The chemical problem at this site is how to cover greasy side chains while satisfying the polar groups around them. The target, a DUF4258 domain-containing protein from Ectothiorhodospiraceae, presents nonpolar strand residues beside loops carrying aspartate, asparagine and exposed backbone. The binder is a helical miniprotein of 90 residues. Every structure and binding outcome here is an in silico prediction, with nothing measured.

Target: MTKDGIGHPLGRGDATRLIHELARNADVTRIFSGHARQRMVERQVHADWVDQVLREGHVDQVRQENGSWRYRVVHVDPWGRTAVVTAIPDPLHLVIVTVTRSE

Starting binder: QERSVLMRLLIPAATREALEDLAERVTAALSPSKAEKFLEAADRGLGIIDRYGATHSPEQVAQRMYVIFSAAIDENDPEVKRVLEAVARQ

Predicted structure:
């Protein structure tokens, strides 16, 4: 049984480790959804902040939507808390589904 | 739990020929900028089919493609919703 995070959910710890690995892998393409891009513009969230969440945050929520598993990654810095909802359709793509930030 | 129209279209589109046909039908009805985004997603979807099509069910392939397509187009956009529903009825 292969746990890939799409058809069979990863636990929070495994998902955290995988997302960290993908975020550091130059061959992995990040795909920002239209909703994520709009949210980033509205809240002035820079792509570097999203990168920091993916590299240093931890998964605090695992949810299934339309048969696909989503992982919410959270990172706290001195200026606030940023959450990034991700999906991993294959080893070459990390999809940014939405971004939220509270201060 | 009810599947979205997009997911319902992607399950039978889990082969190269079927995905290319779906993309042709959908993009013929979409505005140019949205059609371009749908085609970009379809190109990535062909990659997913190539990687998983021989070893995974159509539903499993569609689940992976759905992530890509839902990032590229907004299912709640009135134009997108109308086009996808129209294609699904045919």
């Amino acid at each position: 049984m292969t746990k890939d995070g799409i058809g069979h959910p990863l636990g929070r710890g495994d998902a955290t480790r995988l997302i960290h690995e993908l975020a550091r892998n130059a061959d992995v393409t990040r795909i920002f959804s239209g909703h994520a891009r709009q949210r980033m513009v509205e809240r002035q969230v820079h792509a570097d902040w999203v990168d920091q969440v993916l590299r240093e945050g931890h998964v605090d929520q695992v949810r299934q939507e339309n048969g696909s598993w989503r992982y919410r990654v959270v990172h706290v810095d001195p200026w606030g808390r940023t959450a990034v909802v991700t999906a991993i359709p294959d080893p070459l793509h990390l999809v940014i589904v939405t971004v939220t930030r509270s201060e | 739990q009810e599947r979205s129209v997009l997911m319902r279209l992607l399950i039978p589109a889990a082969t190269r020929e079927a995905l290319e046909d779906l993309a042709e039908r959908v993009t013929a009805a979409l505005s140019p900028s949205k059609a371009e985004k749908f085609l970009e997603a379809a190109d990535r979807g062909l990659g997913i089919i190539d990687r998983y099509g021989a070893t995974h069910s159509p539903e499993q392939v569609a689940q992976r493609m759905y992530v890509i397509f839902s990032a590229a187009i907004d299912e709640n956009d009135p134009e997108v919703k109308r086009v996808l529903e129209a294609v699904a009825r045919q």

Each variant is built on, and compared with, the best design so far, which I call the incumbent.

The first variant is Arg64Leu. In binder helix 4, Arg64 lies against target Asp4, Ile6 and Pro89, forming a salt bridge with Asp4 and a hydrogen bond to the Pro89 backbone. In this binder, the substitution sharply reduces predicted binding. No reliable docking emerges, possibly because leucine brings branched, greasy bulk up to polar groups it cannot satisfy.

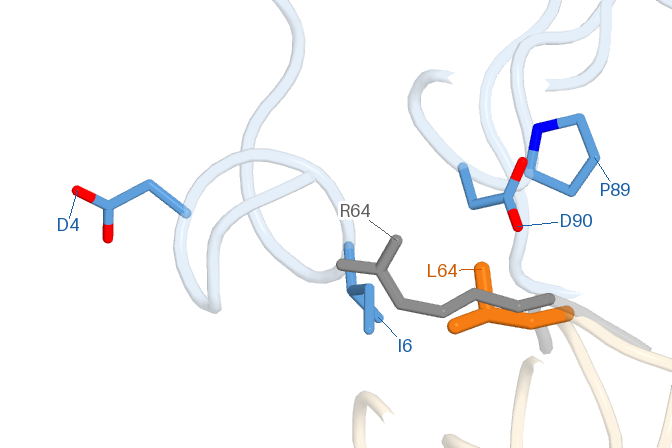
Arg64Leu near Asp4, Ile6 and Pro89, with the old side chain gray, the new one orange and target residues blue. These views use one predicted model apiece and draw its polar contacts as dashes; the text counts only contacts that most of the models share.

Next is Tyr52Phe + Ala71Gln. Tyr52, in helix 3, rests on target Asp90; Ala71, in helix 4, meets target Ser33 and shares a backbone hydrogen bond with Gly34. Scoring places the pair far below the incumbent. The complex has no convincing arrangement. Glutamine may crowd the close backbone approach, but either substitution could contribute.

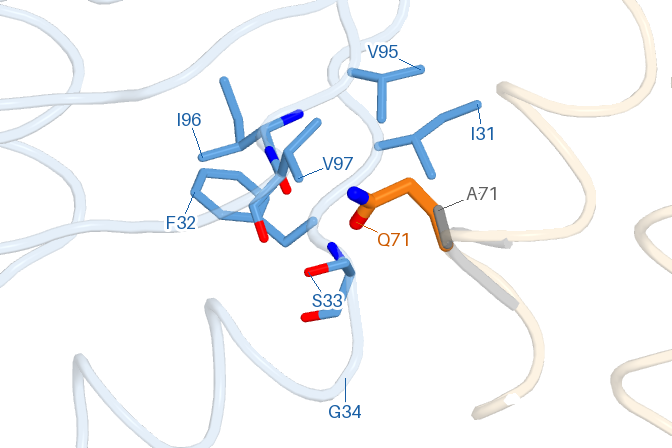
Ala71Gln laid onto the earlier pose, near target Ile31, Ser33 and Gly34.

Tyr52Phe alone removes just the hydroxyl from the ring beside target Asp90. Predicted affinity is diminished versus the incumbent. The ring still touches Asp90, while binder Gln63 loses its backbone hydrogen bond to target Ser68. The hydroxyl probably suits this acidic neighborhood, and the milder loss suggests that Gln71 adds harm of its own in the pair.

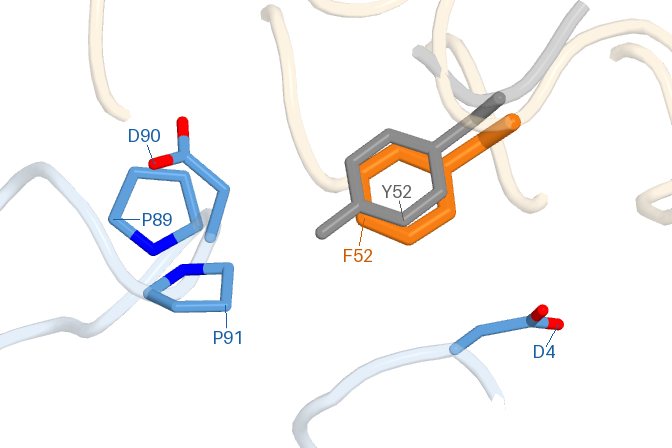
Tyr52Phe near target Pro89, Asp90 and Pro91.

Arg44Phe replaces a helix 3 side chain that leans on target Ile31. Introduced into this binder, it is a major setback for predicted binding. The model finds no dependable pose; a rigid ring may not fit where a flexible chain does.

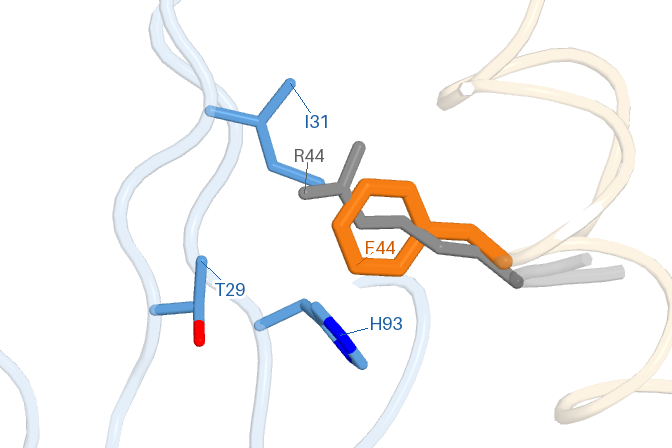
Arg44Phe near target Thr29, Ile31 and His93.

Tyr52Arg + Ala71Val changes the residues facing target Asp90 and Ser33 to Gly34, respectively. Together they greatly reduce expected binding. The docking is uncertain, so there is no evidence of an arginine salt bridge to Asp90. Losing the ring or adding a branched side chain could each be responsible.

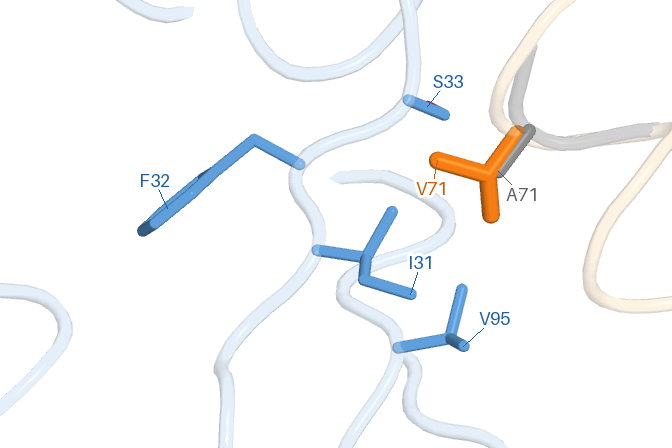
Ala71Val laid onto the earlier pose, near target Ile31, Ser33 and Val95.

In Arg44Leu + Tyr66Ile, the outgoing arginine touches target Ile31, and the tyrosine, in helix 4, both contacts and hydrogen-bonds to target Asn66. The prediction places this pair above the incumbent, so both substitutions carry forward. Leu44 only grazes Ile31 and His93, and Ile66 keeps the Asn66 contact without the bond. Binder Ser4 and Glu75 gain hydrogen bonds to Asn66, and Met7 reaches target Gly67 as Gln63 loses hold of Gly67 and Ser68. The interface seems to resettle, and neither substitution can take the credit alone.

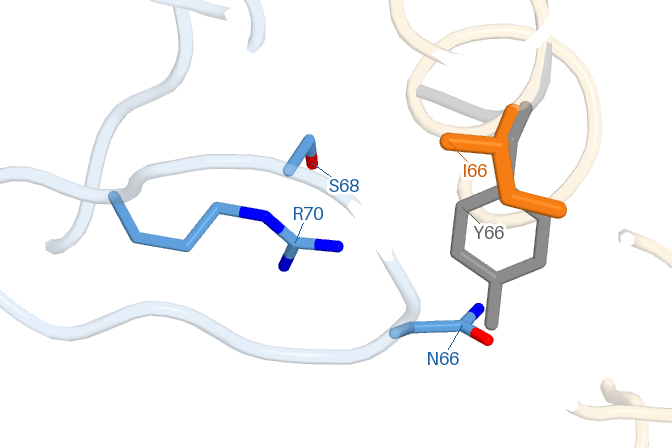
Tyr66Ile near target Asn66, Ser68 and Arg70.

Arg64Ala trims away the side chain that pairs with target Asp4 and bonds to the Pro89 backbone. Modelled affinity is about the same, and the incumbent stays. Ala64 touches target Ile6, as do binder Tyr52 and His56, and His56 now hydrogen-bonds to Asp4. The salt bridge thus looks dispensable here. Alanine may leave room for neighbors to compensate where leucine does not, although the backgrounds differ.

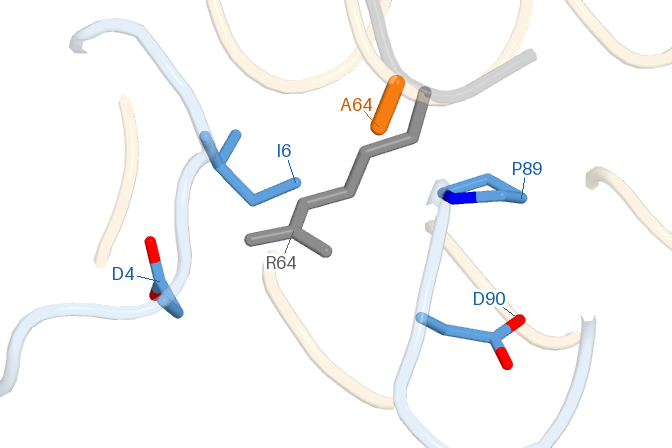
Arg64Ala near target Asp4, Ile6 and Pro89.

Val67Met alters a helix 4 residue sitting on target Ala87 and Pro89. It is an improvement for predicted binding and joins the incumbent. Methionine keeps both contacts and adds Ser68 and Ile88, though binder Arg64 no longer lies against Pro89. A longer, flexible nonpolar chain probably fills this surface more completely.

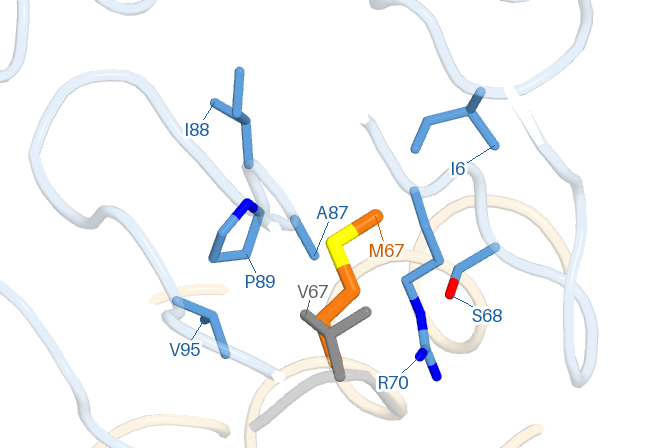
Val67Met near target Ser68, Ala87, Ile88 and Pro89.

Glu75His changes a binder loop residue that hydrogen-bonds to target Asn66. In this binder, it strongly reduces computed binding. Histidine hardly reaches Asn66, and binder Ser4 loses its bond there too, suggesting that these polar contacts support each other in this design.

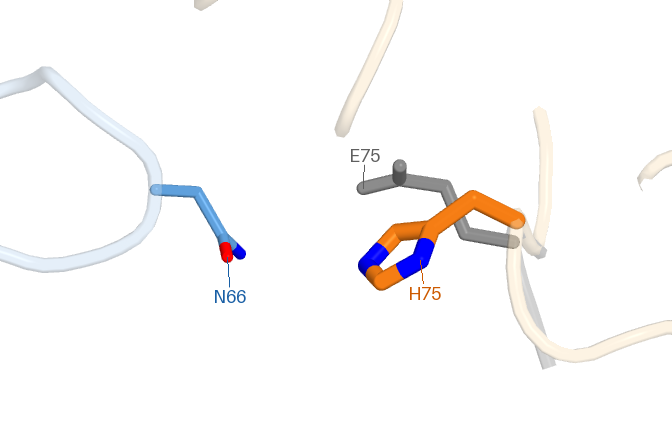
Glu75His near target Asn66.

Gln63Phe replaces a helix 4 glutamine currently resting against target Ile6. Scoring puts it far below the incumbent. No trustworthy pose results. Despite the greasy neighbor, a bulky ring may be ill suited to the exposed backbone around target Gly67.

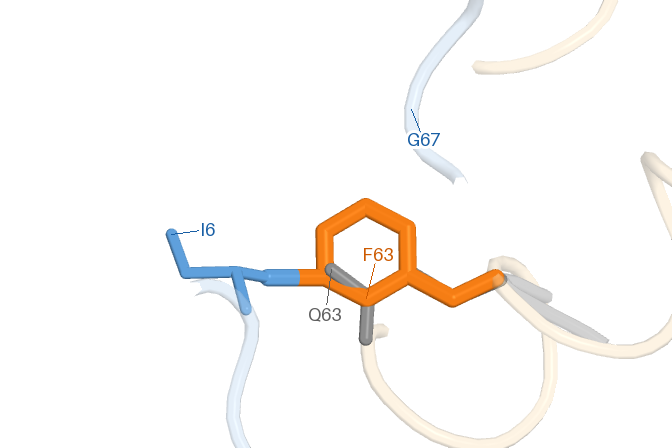
Gln63Phe near target Ile6 and Gly67.

Gln63Pro swaps the same Ile6-facing residue for proline. Predicted affinity is greatly diminished. Pro63 just brushes target Gly67, while binder Arg64 regains contact with Pro89. Like phenylalanine, proline lacks the side-chain amide, and it may also distort the helix.

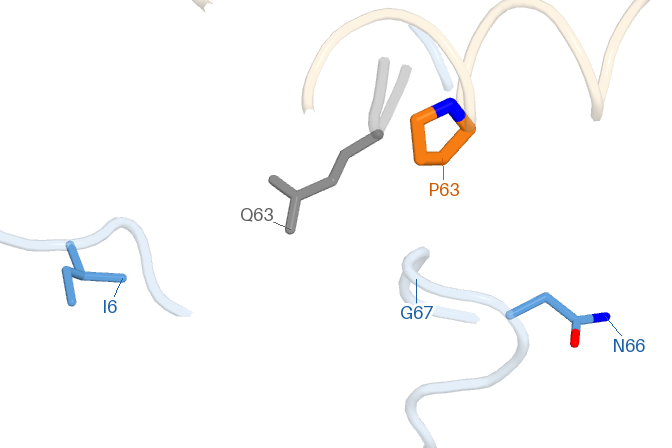
Gln63Pro near target Ile6, Asn66 and Gly67.

His56Lys concerns a binder loop residue at the fringe of target Asp4. The substitution is a setback for expected binding. Lysine stays just as marginal, with no salt bridge, and binder Arg51 loses contact with target Pro91. Opposite charge nearby is apparently not enough, and the contacts do not explain the distant change.

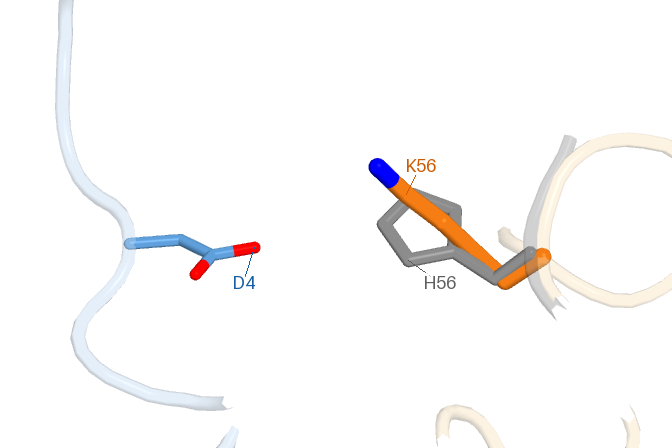
His56Lys near target Asp4.

Ser70Pro changes a helix 4 serine that only skims target Asn66. It sharply reduces predicted binding. The model cannot place the binder with confidence, plausibly because proline disrupts the helix holding Met67, Ile68 and Ala71 against the target.

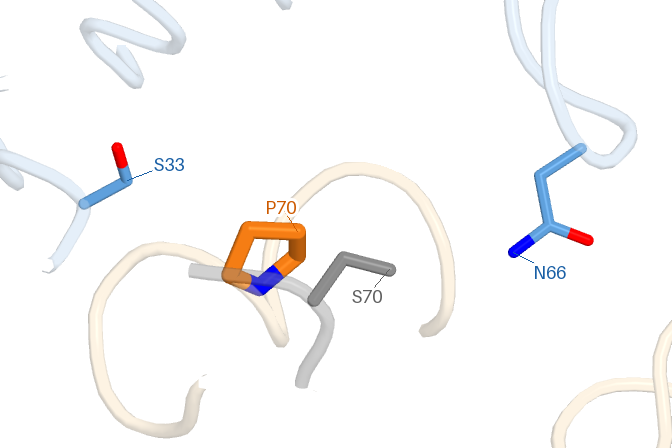
Ser70Pro laid onto the earlier pose, near target Ser33 and Asn66.

Ser4Met + Leu44Met replaces a loop serine hydrogen-bonded to target Asn66 and the leucine lightly touching Ile31 and His93. The prediction ranks the pair far below the incumbent. Met44 settles against Ile31, but Met4 finds no lasting partner. The lost hydrogen bond is a plausible cause, though the two effects cannot be separated.

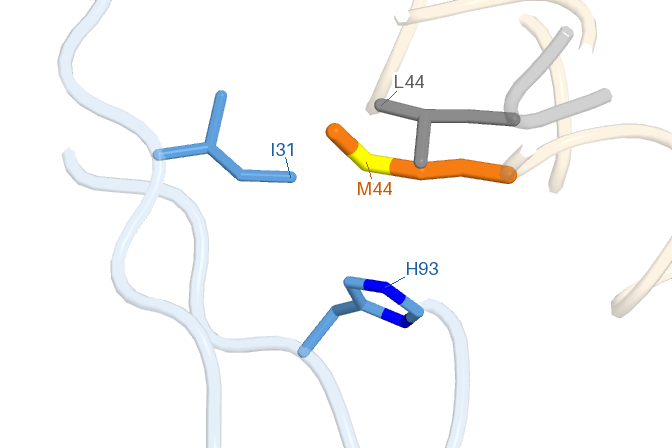
Leu44Met near target Ile31 and His93.

Ser4Asn offers target Asn66 an amide in place of the serine it bonds to. Modelled affinity is diminished. Asn4 makes only glancing contact, while binder Arg64 returns to target Pro89. Polarity alone seems insufficient; serine's small size may matter.

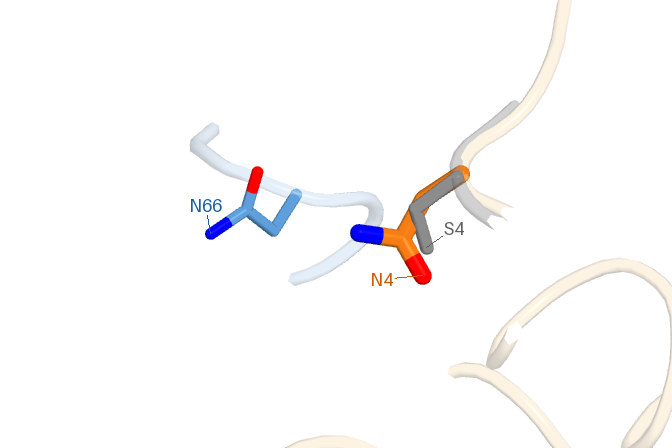
Ser4Asn near target Asn66.

Ala71Arg puts a long, charged chain where the binder meets target Ser33 and the Gly34 backbone. Introduced here, it is a large setback for predicted binding. No credible docking remains. This substitution stands alone, and it supports the idea that the backbone contact leaves little room beyond a methyl group.

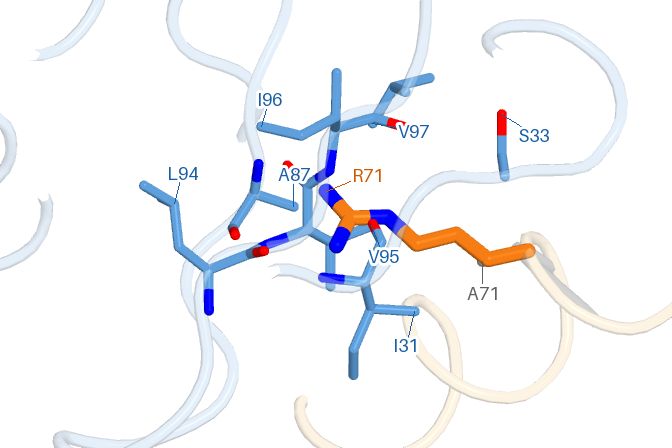
Ala71Arg laid onto the earlier pose, near target Ile31, Ser33 and Val95.

Leu44Phe enlarges the residue at the edge of target Ile31 and His93. It greatly reduces computed binding. The ring does lie against His93, so the contacts alone do not explain the loss. Phenylalanine fares badly here in both backgrounds, which suggests a shape mismatch.

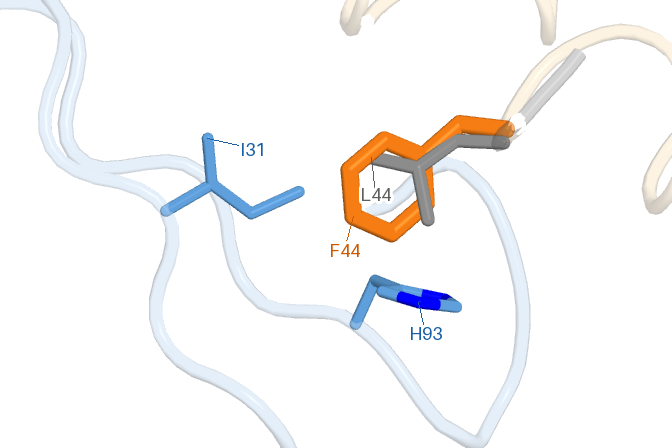
Leu44Phe near target Ile31 and His93.

Ile66Tyr restores the original residue where isoleucine rests on target Asn66. Scoring places it above the incumbent, and it is kept. Tyrosine again hydrogen-bonds to Asn66, and binder Gln63 bonds to the target Gly67 backbone, although Ser4 gives up a bond to Asn66. A ring with a hydroxyl probably suits this polar loop better. That hints that Leu44 drives the earlier paired gain, but Arg44Leu is never tested alone.

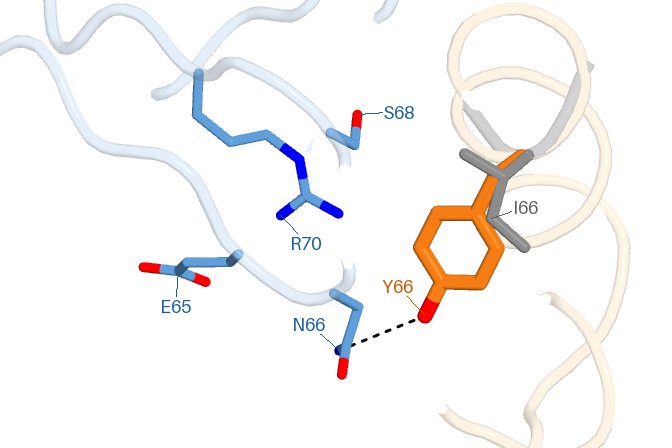
Ile66Tyr near target Asn66, Ser68 and Arg70.

Ile68Phe changes a helix 4 residue whose contact is target Pro89. Predicted affinity improves over the incumbent, and the substitution is kept. Phe68 retains Pro89 and adds Ile31, His93 and Val95. The ring likely spans a largely nonpolar patch that isoleucine is too short to cover.

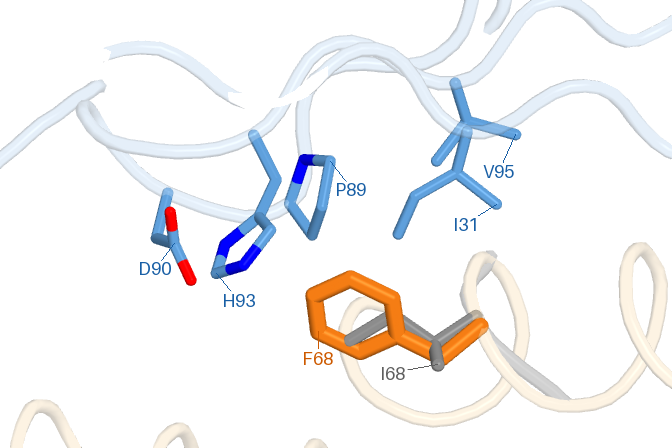
Ile68Phe near target Ile31, Pro89, His93 and Val95.

The best design overall is therefore Arg44Leu + Val67Met + Ile68Phe. It has a confidently modelled interface and is predicted to bind far better than the start.

Final binder: QERSVLMRLLIPAATREALEDLAERVTAALSPSKAEKFLEAADLGLGIIDRYGATHSPEQVAQRMYMFFSAAIDENDPEVKRVLEAVARQ

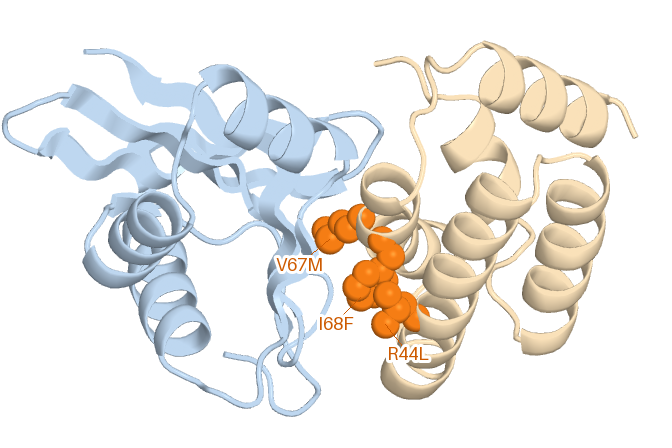
The final complex, with the target pale blue, the binder pale orange and side chains that differ from the start as orange spheres.

For this target, the predictions favor a nonpolar center on binder helix 4: flexible Met67 over target Ala87 to Pro89, and aromatic Phe68 across Ile31, Pro89, His93 and Val95. Beside it, position 71 should stay as small as alanine, letting the backbone meet target Gly34. On helix 3, leucine is preferred to phenylalanine at 44, while Ile48, Arg51 and Tyr52 cover the target's Pro89 to Pro91 loop, with the tyrosine hydroxyl worth keeping.

Around target Asn66 and Gly67, the predictions favor hydrogen-bonding residues: binder Tyr66, Gln63, Ser4 and Glu75, though the last is not among the final contacts. Near target Asp4, histidine does better than lysine at 56, and position 64 takes arginine or alanine. They disfavor leucine at 64, aromatic rings at 44 or 63, added bulk at 71, and proline at 63 or 70 within the contact helix.